The target is a bacterial protein containing a DUF4326 domain. The site is a run of short helices and loops, approached by an antibody Fv with a heavy chain (HC) and a light chain (LC).

Target sequence: MTPQRIQRKRTKGWRMPPNTVSVTRPGKWGNPFTGVAAAANFKTWLAGNPVLNIHAGRPPSAEAIRAELAGKNLACWCKVGEPCHGDVLLEVANS

Starting Fv: VH: EVQLVESGGGLVQPGGSLRLSCAASGFTDSFSVLHWVRQAPGKGLEWVAAISVKRGRTYYADSVKGRFTISADTSKNTAYLQMNSLRAEDTAVYYCSRYDFDPGMDVWGQGTLVTVSS VL: DIQMTQSPSSLSASVGDRVTITCRASQDIIYGLAWYQQKPGKAPKLLIYSATYLQSGVPSRFSGSRSGTDFTLTISSLQPEDFATYYCQQQFNLPLTFGQGTKVEIK

The predicted pose of the binder on its target:
Amino acid sequence: MTPQRIQRKRTKGWRMPPNTVSVTRPGKWGNPFTGVAAAANFKTWLAGNPVLNIHAGRPPSAEAIRAELAGKNLACWCKVGEPCHGDVLLEVANS
Amino acid sequence: EVQLVESGGGLVQPGGSLRLSCAASGFTDSFSVLHWVRQAPGKGLEWVAAISVKRGRTYYADSVKGRFTISADTSKNTAYLQMNSLRAEDTAVYYCSRYDFDPGMDVWGQGTLVTVSS
Amino acid sequence: DIQMTQSPSSLSASVGDRVTITCRASQDIIYGLAWYQQKPGKAPKLLIYSATYLQSGVPSRFSGSRSGTDFTLTISSLQPEDFATYYCQQQFNLPLTFGQGTKVEIK
């Protein structure tokens, strides 16, 4: 099965599917950037951008992302089709 | 309304020194990262230096490293650029600008002219 | 250092024309690019940040796009107040570097 980005729900009874990691704040994999450009800034930051590092600190390495997230679905609050840092993590983890 | 105002420019001989100031107003916080960018007359823009007060770090273009020092006094909401061993090629209008990751360098001062001439 | 090759260096256009200015980065900068407008005697004004996002208060005739390391600023219908010099700037790595600028002249 191809790993997918999954929308988390707040509805009572909703459960995290198996083989799924949450990438929301305040967790380890949360996006430190906000606003309409947050996903774009996340992608730029992961590539080791010193300018964004000044603001948000050092990003996780590609090795760390692969080690923890490869082959797993990634869950976040973003709606399907919205730009999301979860899509960026999926790409890095499974590339 | 957030504003940045540069001051301290002027005429100086080669080898001389000047100290530029960048005063911030209208912030509820100190600026997160401040940059100095310069523009020689009739030329393009050149990045000079940056300071992150939060992270306690400074950064310099190679052309000014060892000669210029960027600093900040958070109690006065003011950043400084100490320029030593000035050269003719340092002649420019010096701008300070706030960087915020969203939307980037969104606030600029009006600039202060530095002329290095014998 | 990351070089930003901006083209054209200048252009002349009529009010109402579609204007396109390009920058090419010497390496991948992802979305770490901004566009500025500068009028004589004034500080640069941010138009586009993170390659494609319009700054608040900037008219919607301005837009930015990215294709790999190629970046484009488009003015869909040139207005008299758009007479200025435009710069791209990479914000990916230090030193921050600017394109050489594009002077837009109104015929």

Numbering is sequential along each chain. Binder residues carry HC or LC, and all others are the target's. Each mutant is compared with the template, the best design so far. Every structure and outcome here is computed, and none has been confirmed by experiment.

## Mutant 1

Q: Say we put glutamine in place of HC Asp102 and phenylalanine in place of LC Tyr53. Gain, loss, or no real change in binding?

A: A large predicted loss. In CDR-H3, HC Gln102 drops the aspartate's charge and its faint contacts with Gly35 through Ala37. In CDR-L2, LC Phe53 lacks the hydroxyl and shifts from Val36 and Ala37 to Ala37 and Ala40. HC Phe101 also leaves Phe33. Either substitution could be responsible.

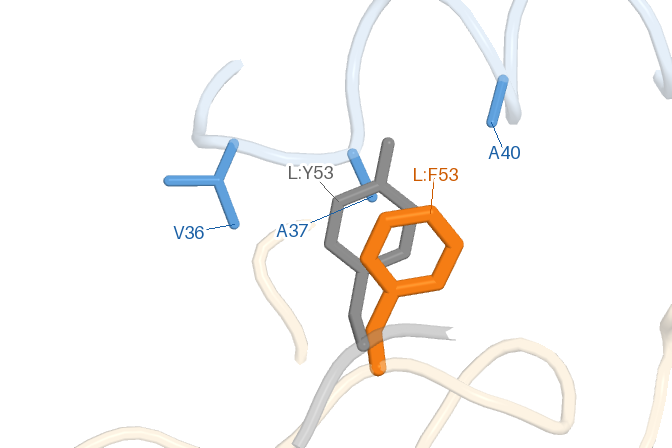
Phenylalanine in place of LC Tyr53 near Val36, Ala37 and Ala40, with the old side chain gray, the new one orange and target residues blue. Dashes in these pictures mark polar contacts in a single prediction; the description keeps to bonds found in a majority of the models.

## Mutant 2

Q: With serine in place of HC Asp100 and arginine in place of HC Phe101, would the complex be more or less stable?

A: Far less stable, by prediction, with no reliable placement on the target. In the template, HC Asp100 only grazes His55, while HC Phe101 rests against Phe33 and His55 and hydrogen-bonds through its backbone to Asn41. A charged arginine may suit that aromatic patch poorly, but the two effects cannot be separated.

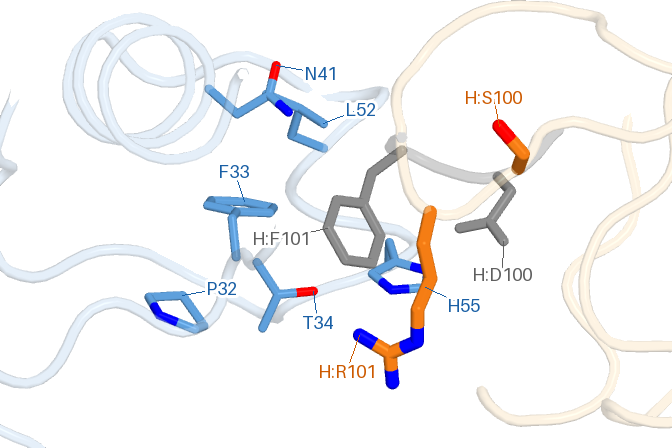
Serine in place of HC Asp100 and arginine in place of HC Phe101, laid onto the template's pose near Phe33 and His55.

## Mutant 3

Q: Does histidine in place of HC Phe101 reduce binding?

A: Yes, it is predicted to reduce it sharply, and the binding position again becomes uncertain. Histidine keeps a flat ring but is smaller and more polar. This single substitution suggests that the surface at Phe33 and His55 needs a hydrophobic partner.

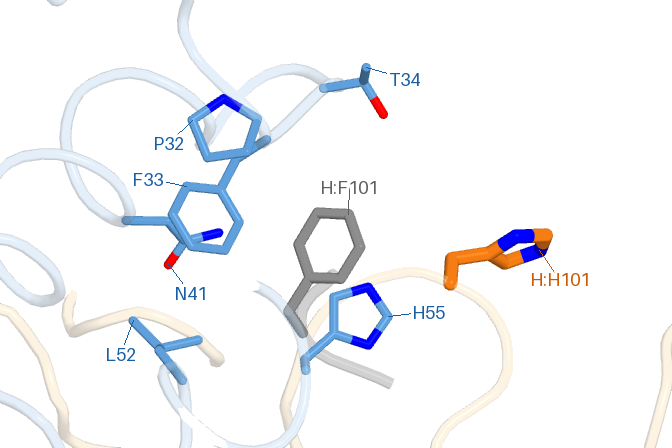
Histidine in place of HC Phe101, laid onto the template's pose near Phe33 and His55.

## Mutant 4

Q: Does binding survive phenylalanine in place of LC Gly32 intact?

A: Yes, and predicted binding improves. This CDR-L1 glycine hardly reaches Thr44, whereas the ring lies against both Thr44 and Leu52, probably filling empty space with nonpolar surface. Its neighbour LC Tyr31 gains hydrogen bonds to the backbone of Ala40 and Asn41, although HC Phe101 loses its bond to Asn41. This mutant becomes the template.

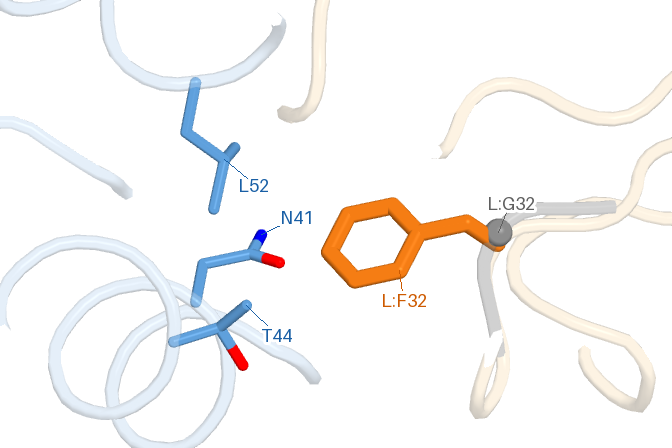
Phenylalanine in place of LC Gly32 near Asn41, Thr44 and Leu52, with the old binder laid onto the new pose.

## Mutant 5

Q: Does glutamate in place of HC Asp102 favour binding or disfavour it?

A: Neither, the prediction suggests. The longer acid keeps the aspartate's contact with Thr34 and adds a hydrogen bond to it. That bond may merely replace one with water. The template keeps its aspartate.

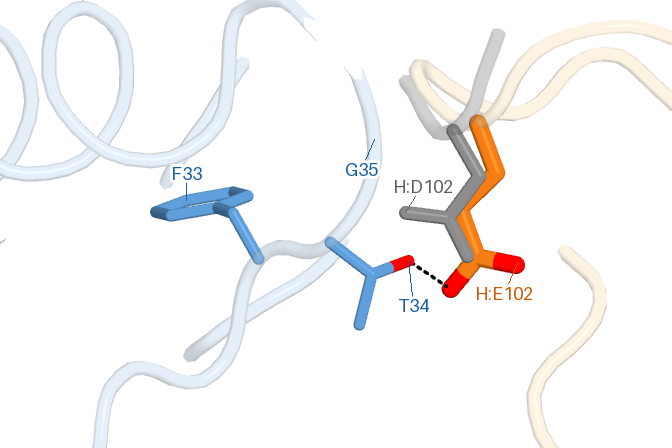
Glutamate in place of HC Asp102 beside Phe33, Thr34 and Gly35.

## Mutant 6

Q: With glycine in place of both HC Tyr59 and LC Tyr31, does the binder hold on more tightly?

A: Seemingly not; its predicted grip loosens greatly, and no dependable arrangement emerges. In the template, HC Tyr59 in CDR-H2 covers Ile54, while LC Tyr31 lies against Ala40 and hydrogen-bonds to Ala40 and Asn41. Glycine removes both rings and adds flexibility, so we cannot say which loss matters more.

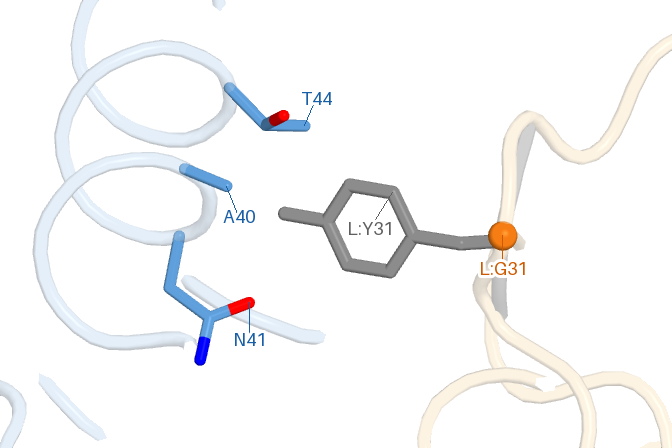
Glycine in place of LC Tyr31 near Ala40, Asn41 and Thr44.

## Mutant 7

Q: Say we engineer glutamate in place of HC Ser32. Gain, loss, or no real change?

A: No real change is predicted. This CDR-H1 serine has no consistent contact with the target, and glutamate only brushes His55. The position seems too peripheral for the new charge to matter, and the template stands.

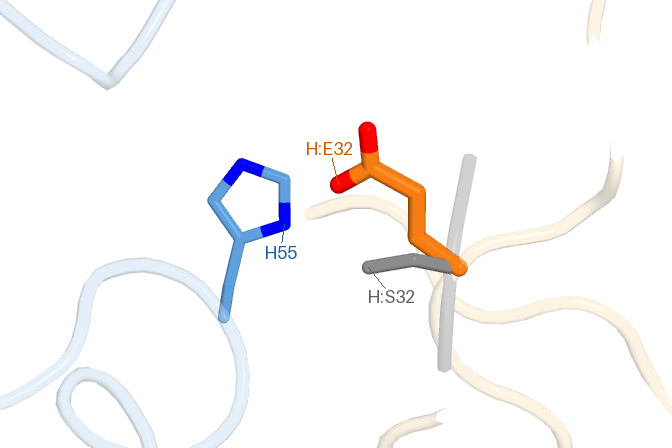
Glutamate in place of HC Ser32 near His55.

## Mutant 8

Q: If tryptophan goes in place of HC Phe101 and isoleucine in place of LC Phe92, is the complex more or less stable?

A: Less stable, as modelled. HC Trp101 keeps Phe33 and Leu52 but trades His55 for Val51 and Ile54, perhaps because the larger ring must sit differently. In CDR-L3, LC Ile92 loses the backbone hydrogen bond to Asn49 and only skims Asn49 and Val51. Either change could carry the cost.

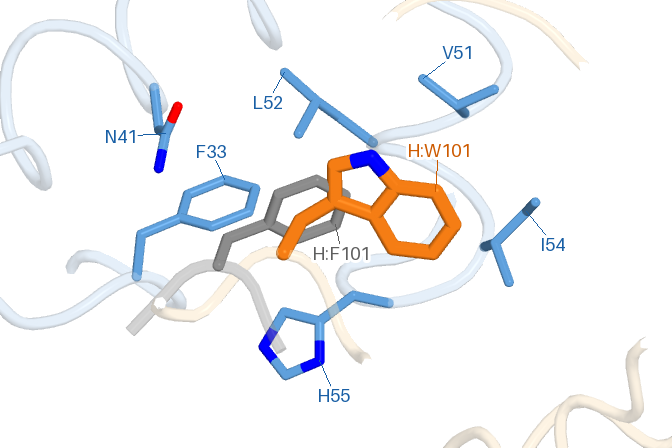
Tryptophan in place of HC Phe101 among Phe33, Val51, Leu52, Ile54 and His55.

## Mutant 9

Q: Does leucine in place of HC Phe101, together with histidine in place of LC Tyr49, reduce binding?

A: No, predicted binding increases. HC Leu101 keeps Phe33 and His55, gives up Leu52, reaches Pro32 and Ala56, and forms a backbone-to-backbone hydrogen bond with Thr34. Nearby, the HC Asp100 backbone bonds to His55, while HC Lys54 meets Ala56 and HC Arg55 meets Ile54. At framework position LC 49, either side chain scarcely reaches Val36.

The contacts suggest that a compact hydrophobe lets CDR-H3 settle closer, though leucine is never tested alone. Both substitutions pass into the new template.

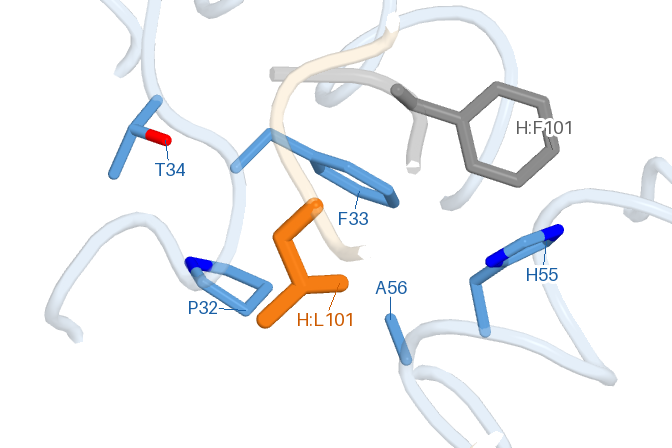
Leucine in place of HC Phe101 among Pro32, Phe33, Thr34, His55 and Ala56, with the old binder laid onto the new pose.

## Mutant 10

Q: Does binding survive alanine in place of HC Ser52 and serine in place of HC Tyr99?

A: Not intact; it is predicted to weaken. HC Ala52 still touches Ile54 but has no hydroxyl to bond to its backbone. HC Ser99 hydrogen-bonds to His55 but lacks the ring that lay against it, and HC Leu101 loses its bond to Thr34. New bonds from HC Arg55 to the Asn53 and Ile54 backbone apparently fail to compensate for the pair.

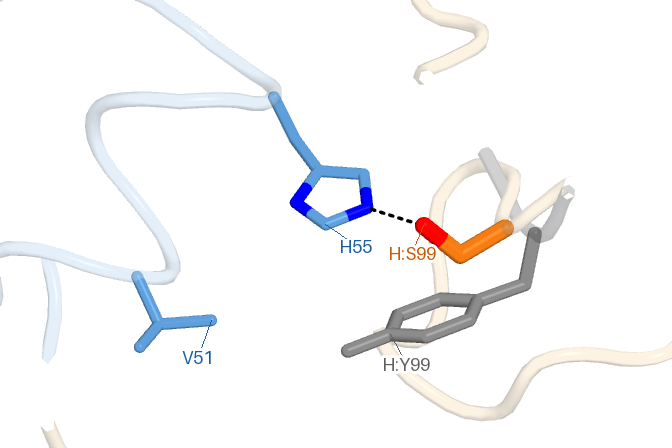
Serine in place of HC Tyr99 near Val51 and His55.

## Mutant 11

Q: Does aspartate in place of LC Asn93 favour binding or disfavour it?

A: Neither, as computed. The CDR-L3 asparagine leans on Pro50, and aspartate makes lighter contact with Pro50 and Val51. Their similar size probably explains the tolerance. The template is unchanged.

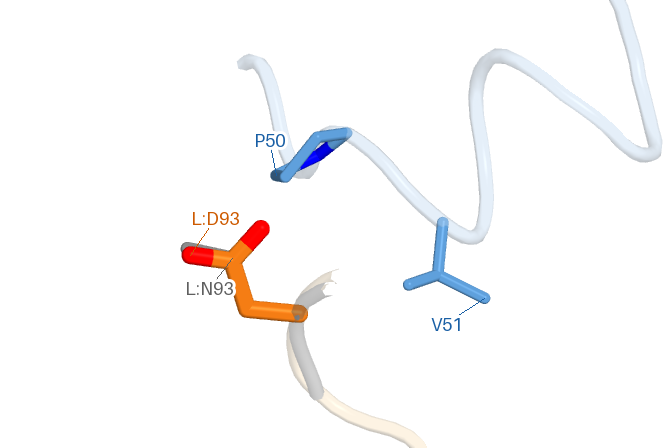
Aspartate in place of LC Asn93 near Pro50 and Val51.

## Mutant 12

Q: With leucine in place of HC Tyr99 and threonine in place of HC Pro103, is the target held more tightly?

A: Seemingly not; the modelled grip is far looser. HC Leu99 still touches His55, but the backbone bonds to it from HC 99 and HC 100 disappear. HC Thr103 loses the proline's faint contact with Asn41, and HC Leu101 gains Leu52 but leaves Pro32. Although HC Asp102 now bonds to Thr34, losing the ring, proline's rigidity, or both may unsettle CDR-H3.

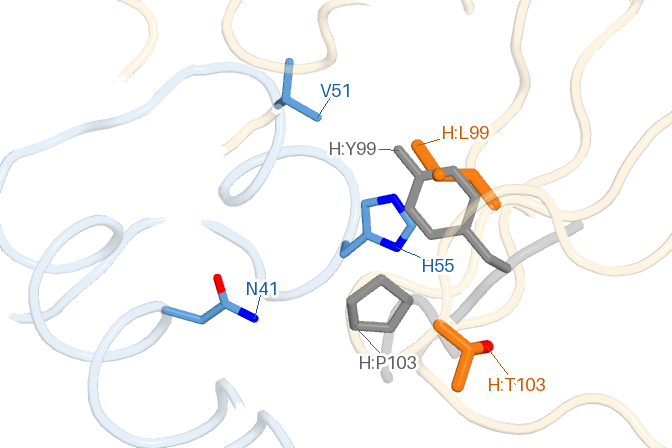
Leucine in place of HC Tyr99 and threonine in place of HC Pro103 near Asn41, Val51 and His55.

## Mutant 13

Q: Say we put valine in place of LC Gln91. Gain, loss, or no real change?

A: A predicted loss. Both side chains merely graze Val51, so direct contact does not explain it. Elsewhere, HC Leu101 loses Pro32 and its bond to Thr34, and HC Lys54 leaves Ala56. This CDR-L3 glutamine may help support the heavy-chain loops.

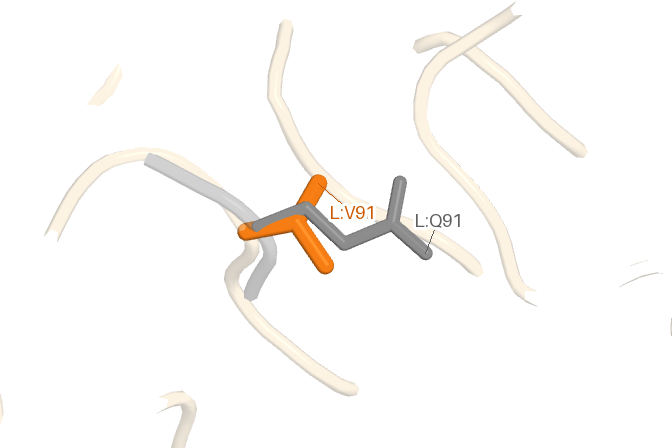
Valine in place of LC Gln91, with no target residue close enough to be drawn.

## Mutant 14

Q: With arginine in place of HC Tyr59, would the complex be more or less stable?

A: Less stable, in the prediction. Arginine still touches Ile54, but HC Arg55 slips off that residue, HC Lys54 leaves Ala56, and HC Asp100 loses its bond to His55. A ring probably covers isoleucine better. The substitution also adds positive charge to an already basic CDR-H2 near the target's Arg58.

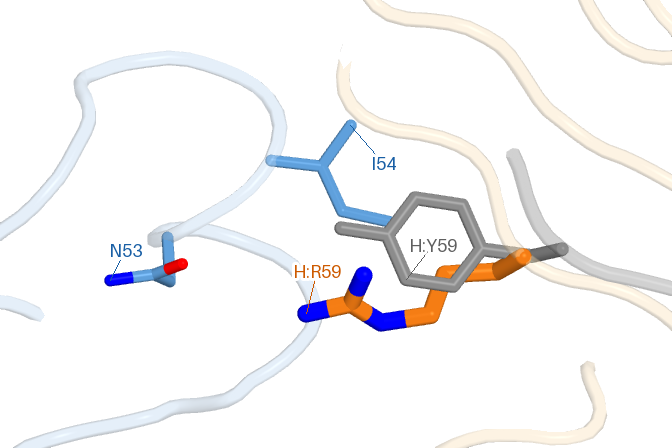
Arginine in place of HC Tyr59 beside Asn53 and Ile54.

## Mutant 15

Q: Does tryptophan in place of LC Asn93 reduce binding?

A: Yes, the predicted reduction is large. Tryptophan touches Pro50 as asparagine does, yet the heavy chain loses contacts with Ile54, His55 and Ala56. Since aspartate is tolerated here, bulk is the likely problem, perhaps tilting the whole Fv.

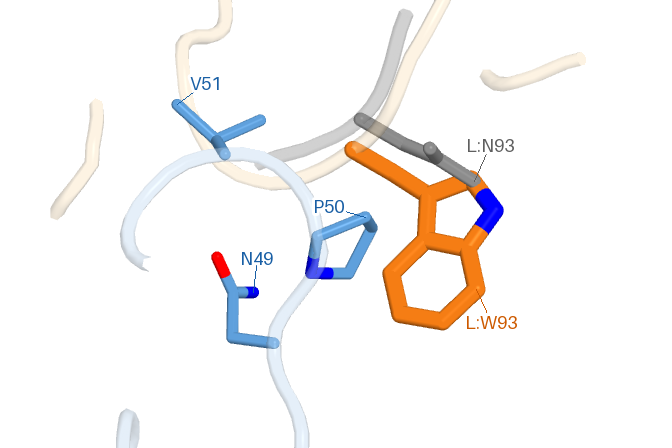
Tryptophan in place of LC Asn93 near Asn49, Pro50 and Val51.

## Mutant 16

Q: Does binding survive isoleucine in place of LC Phe92, this time alone?

A: Not intact; predicted binding weakens. The backbone bond to Asn49 persists, but the distant bond from HC Asp100 to His55 goes. The local contacts offer no clear explanation. The result does suggest that isoleucine contributes to the loss in mutant 8, so tryptophan cannot simply be blamed there.

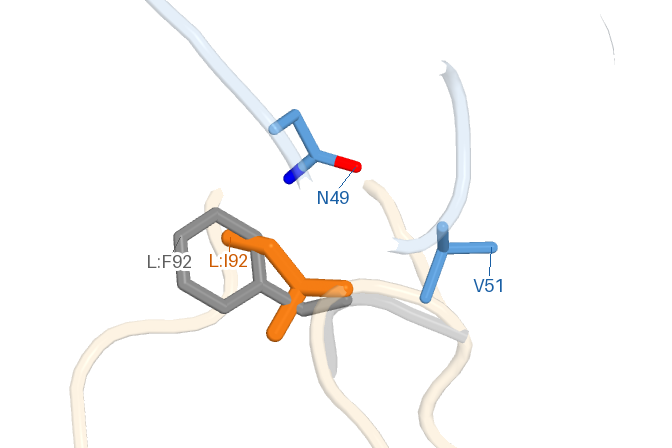
Isoleucine in place of LC Phe92 near Asn49 and Val51.

## Mutant 17

Q: Does leucine in place of HC Asp100 favour binding or disfavour it?

A: The prediction disfavours it. The backbone bond to His55 fades to a glancing contact, and HC Leu101 loses Pro32 and its bond to Thr34. New contacts with Val36, Ala37 and Val51 do not make up the difference. Aspartate may hold CDR-H3 in a shape that presents its backbone to the target.

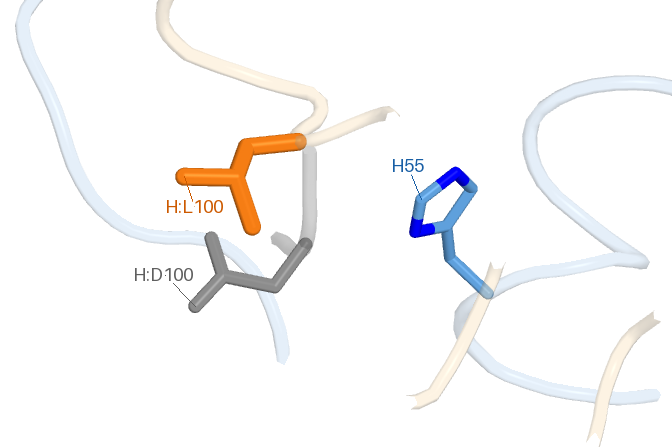
Leucine in place of HC Asp100 near His55.

## The design and its target

The best design is mutant 9, carrying phenylalanine in place of LC Gly32, leucine in place of HC Phe101 and histidine in place of LC Tyr49. It is predicted to bind far better than the starting Fv, with moderate confidence in the modelled interface.

Final Fv: VH: EVQLVESGGGLVQPGGSLRLSCAASGFTDSFSVLHWVRQAPGKGLEWVAAISVKRGRTYYADSVKGRFTISADTSKNTAYLQMNSLRAEDTAVYYCSRYDLDPGMDVWGQGTLVTVSS VL: DIQMTQSPSSLSASVGDRVTITCRASQDIIYFLAWYQQKPGKAPKLLIHSATYLQSGVPSRFSGSRSGTDFTLTISSLQPEDFATYYCQQQFNLPLTFGQGTKVEIK

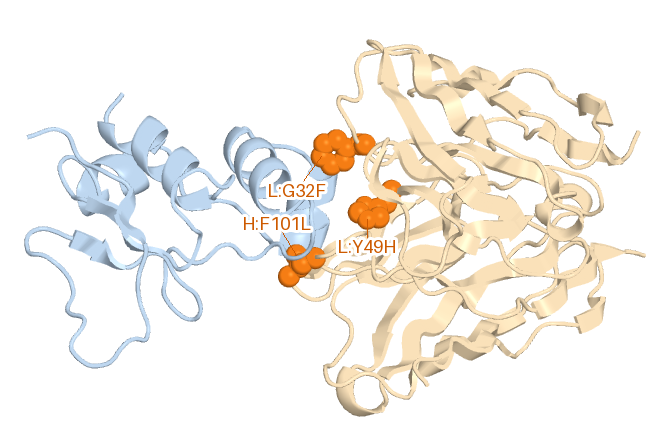
The final complex, with the target pale blue, the binder pale orange and the side chains that differ from the start as orange spheres.

The predictions favour a compact hydrophobe at HC 101, set among Pro32, Phe33, His55 and Ala56. Around it, CDR-H3 offers backbone hydrogen bonds to Thr34 and His55, in a loop best left with HC Tyr99, HC Asp100 and HC Pro103. Either acid serves at HC 102. Ile54 is best served by tyrosine at HC 59, with HC Ser52 bonding to its backbone.

On the light chain, they favour phenylalanine at LC 32 against Thr44 and Leu52, beside LC Tyr31 and its hydrogen bonds to Ala40, Asn41 and Thr44. LC Gln91 and LC Phe92 are worth keeping despite little side-chain contact, and LC 93 suits a small polar residue.

They argue against polar or charged residues at HC 101, arginine at HC 59, bulk at LC 93, and stripping the contact tyrosines to glycine. Above all, they disfavour changes that pull CDR-H3 away from Thr34 and His55, even when new contacts appear elsewhere.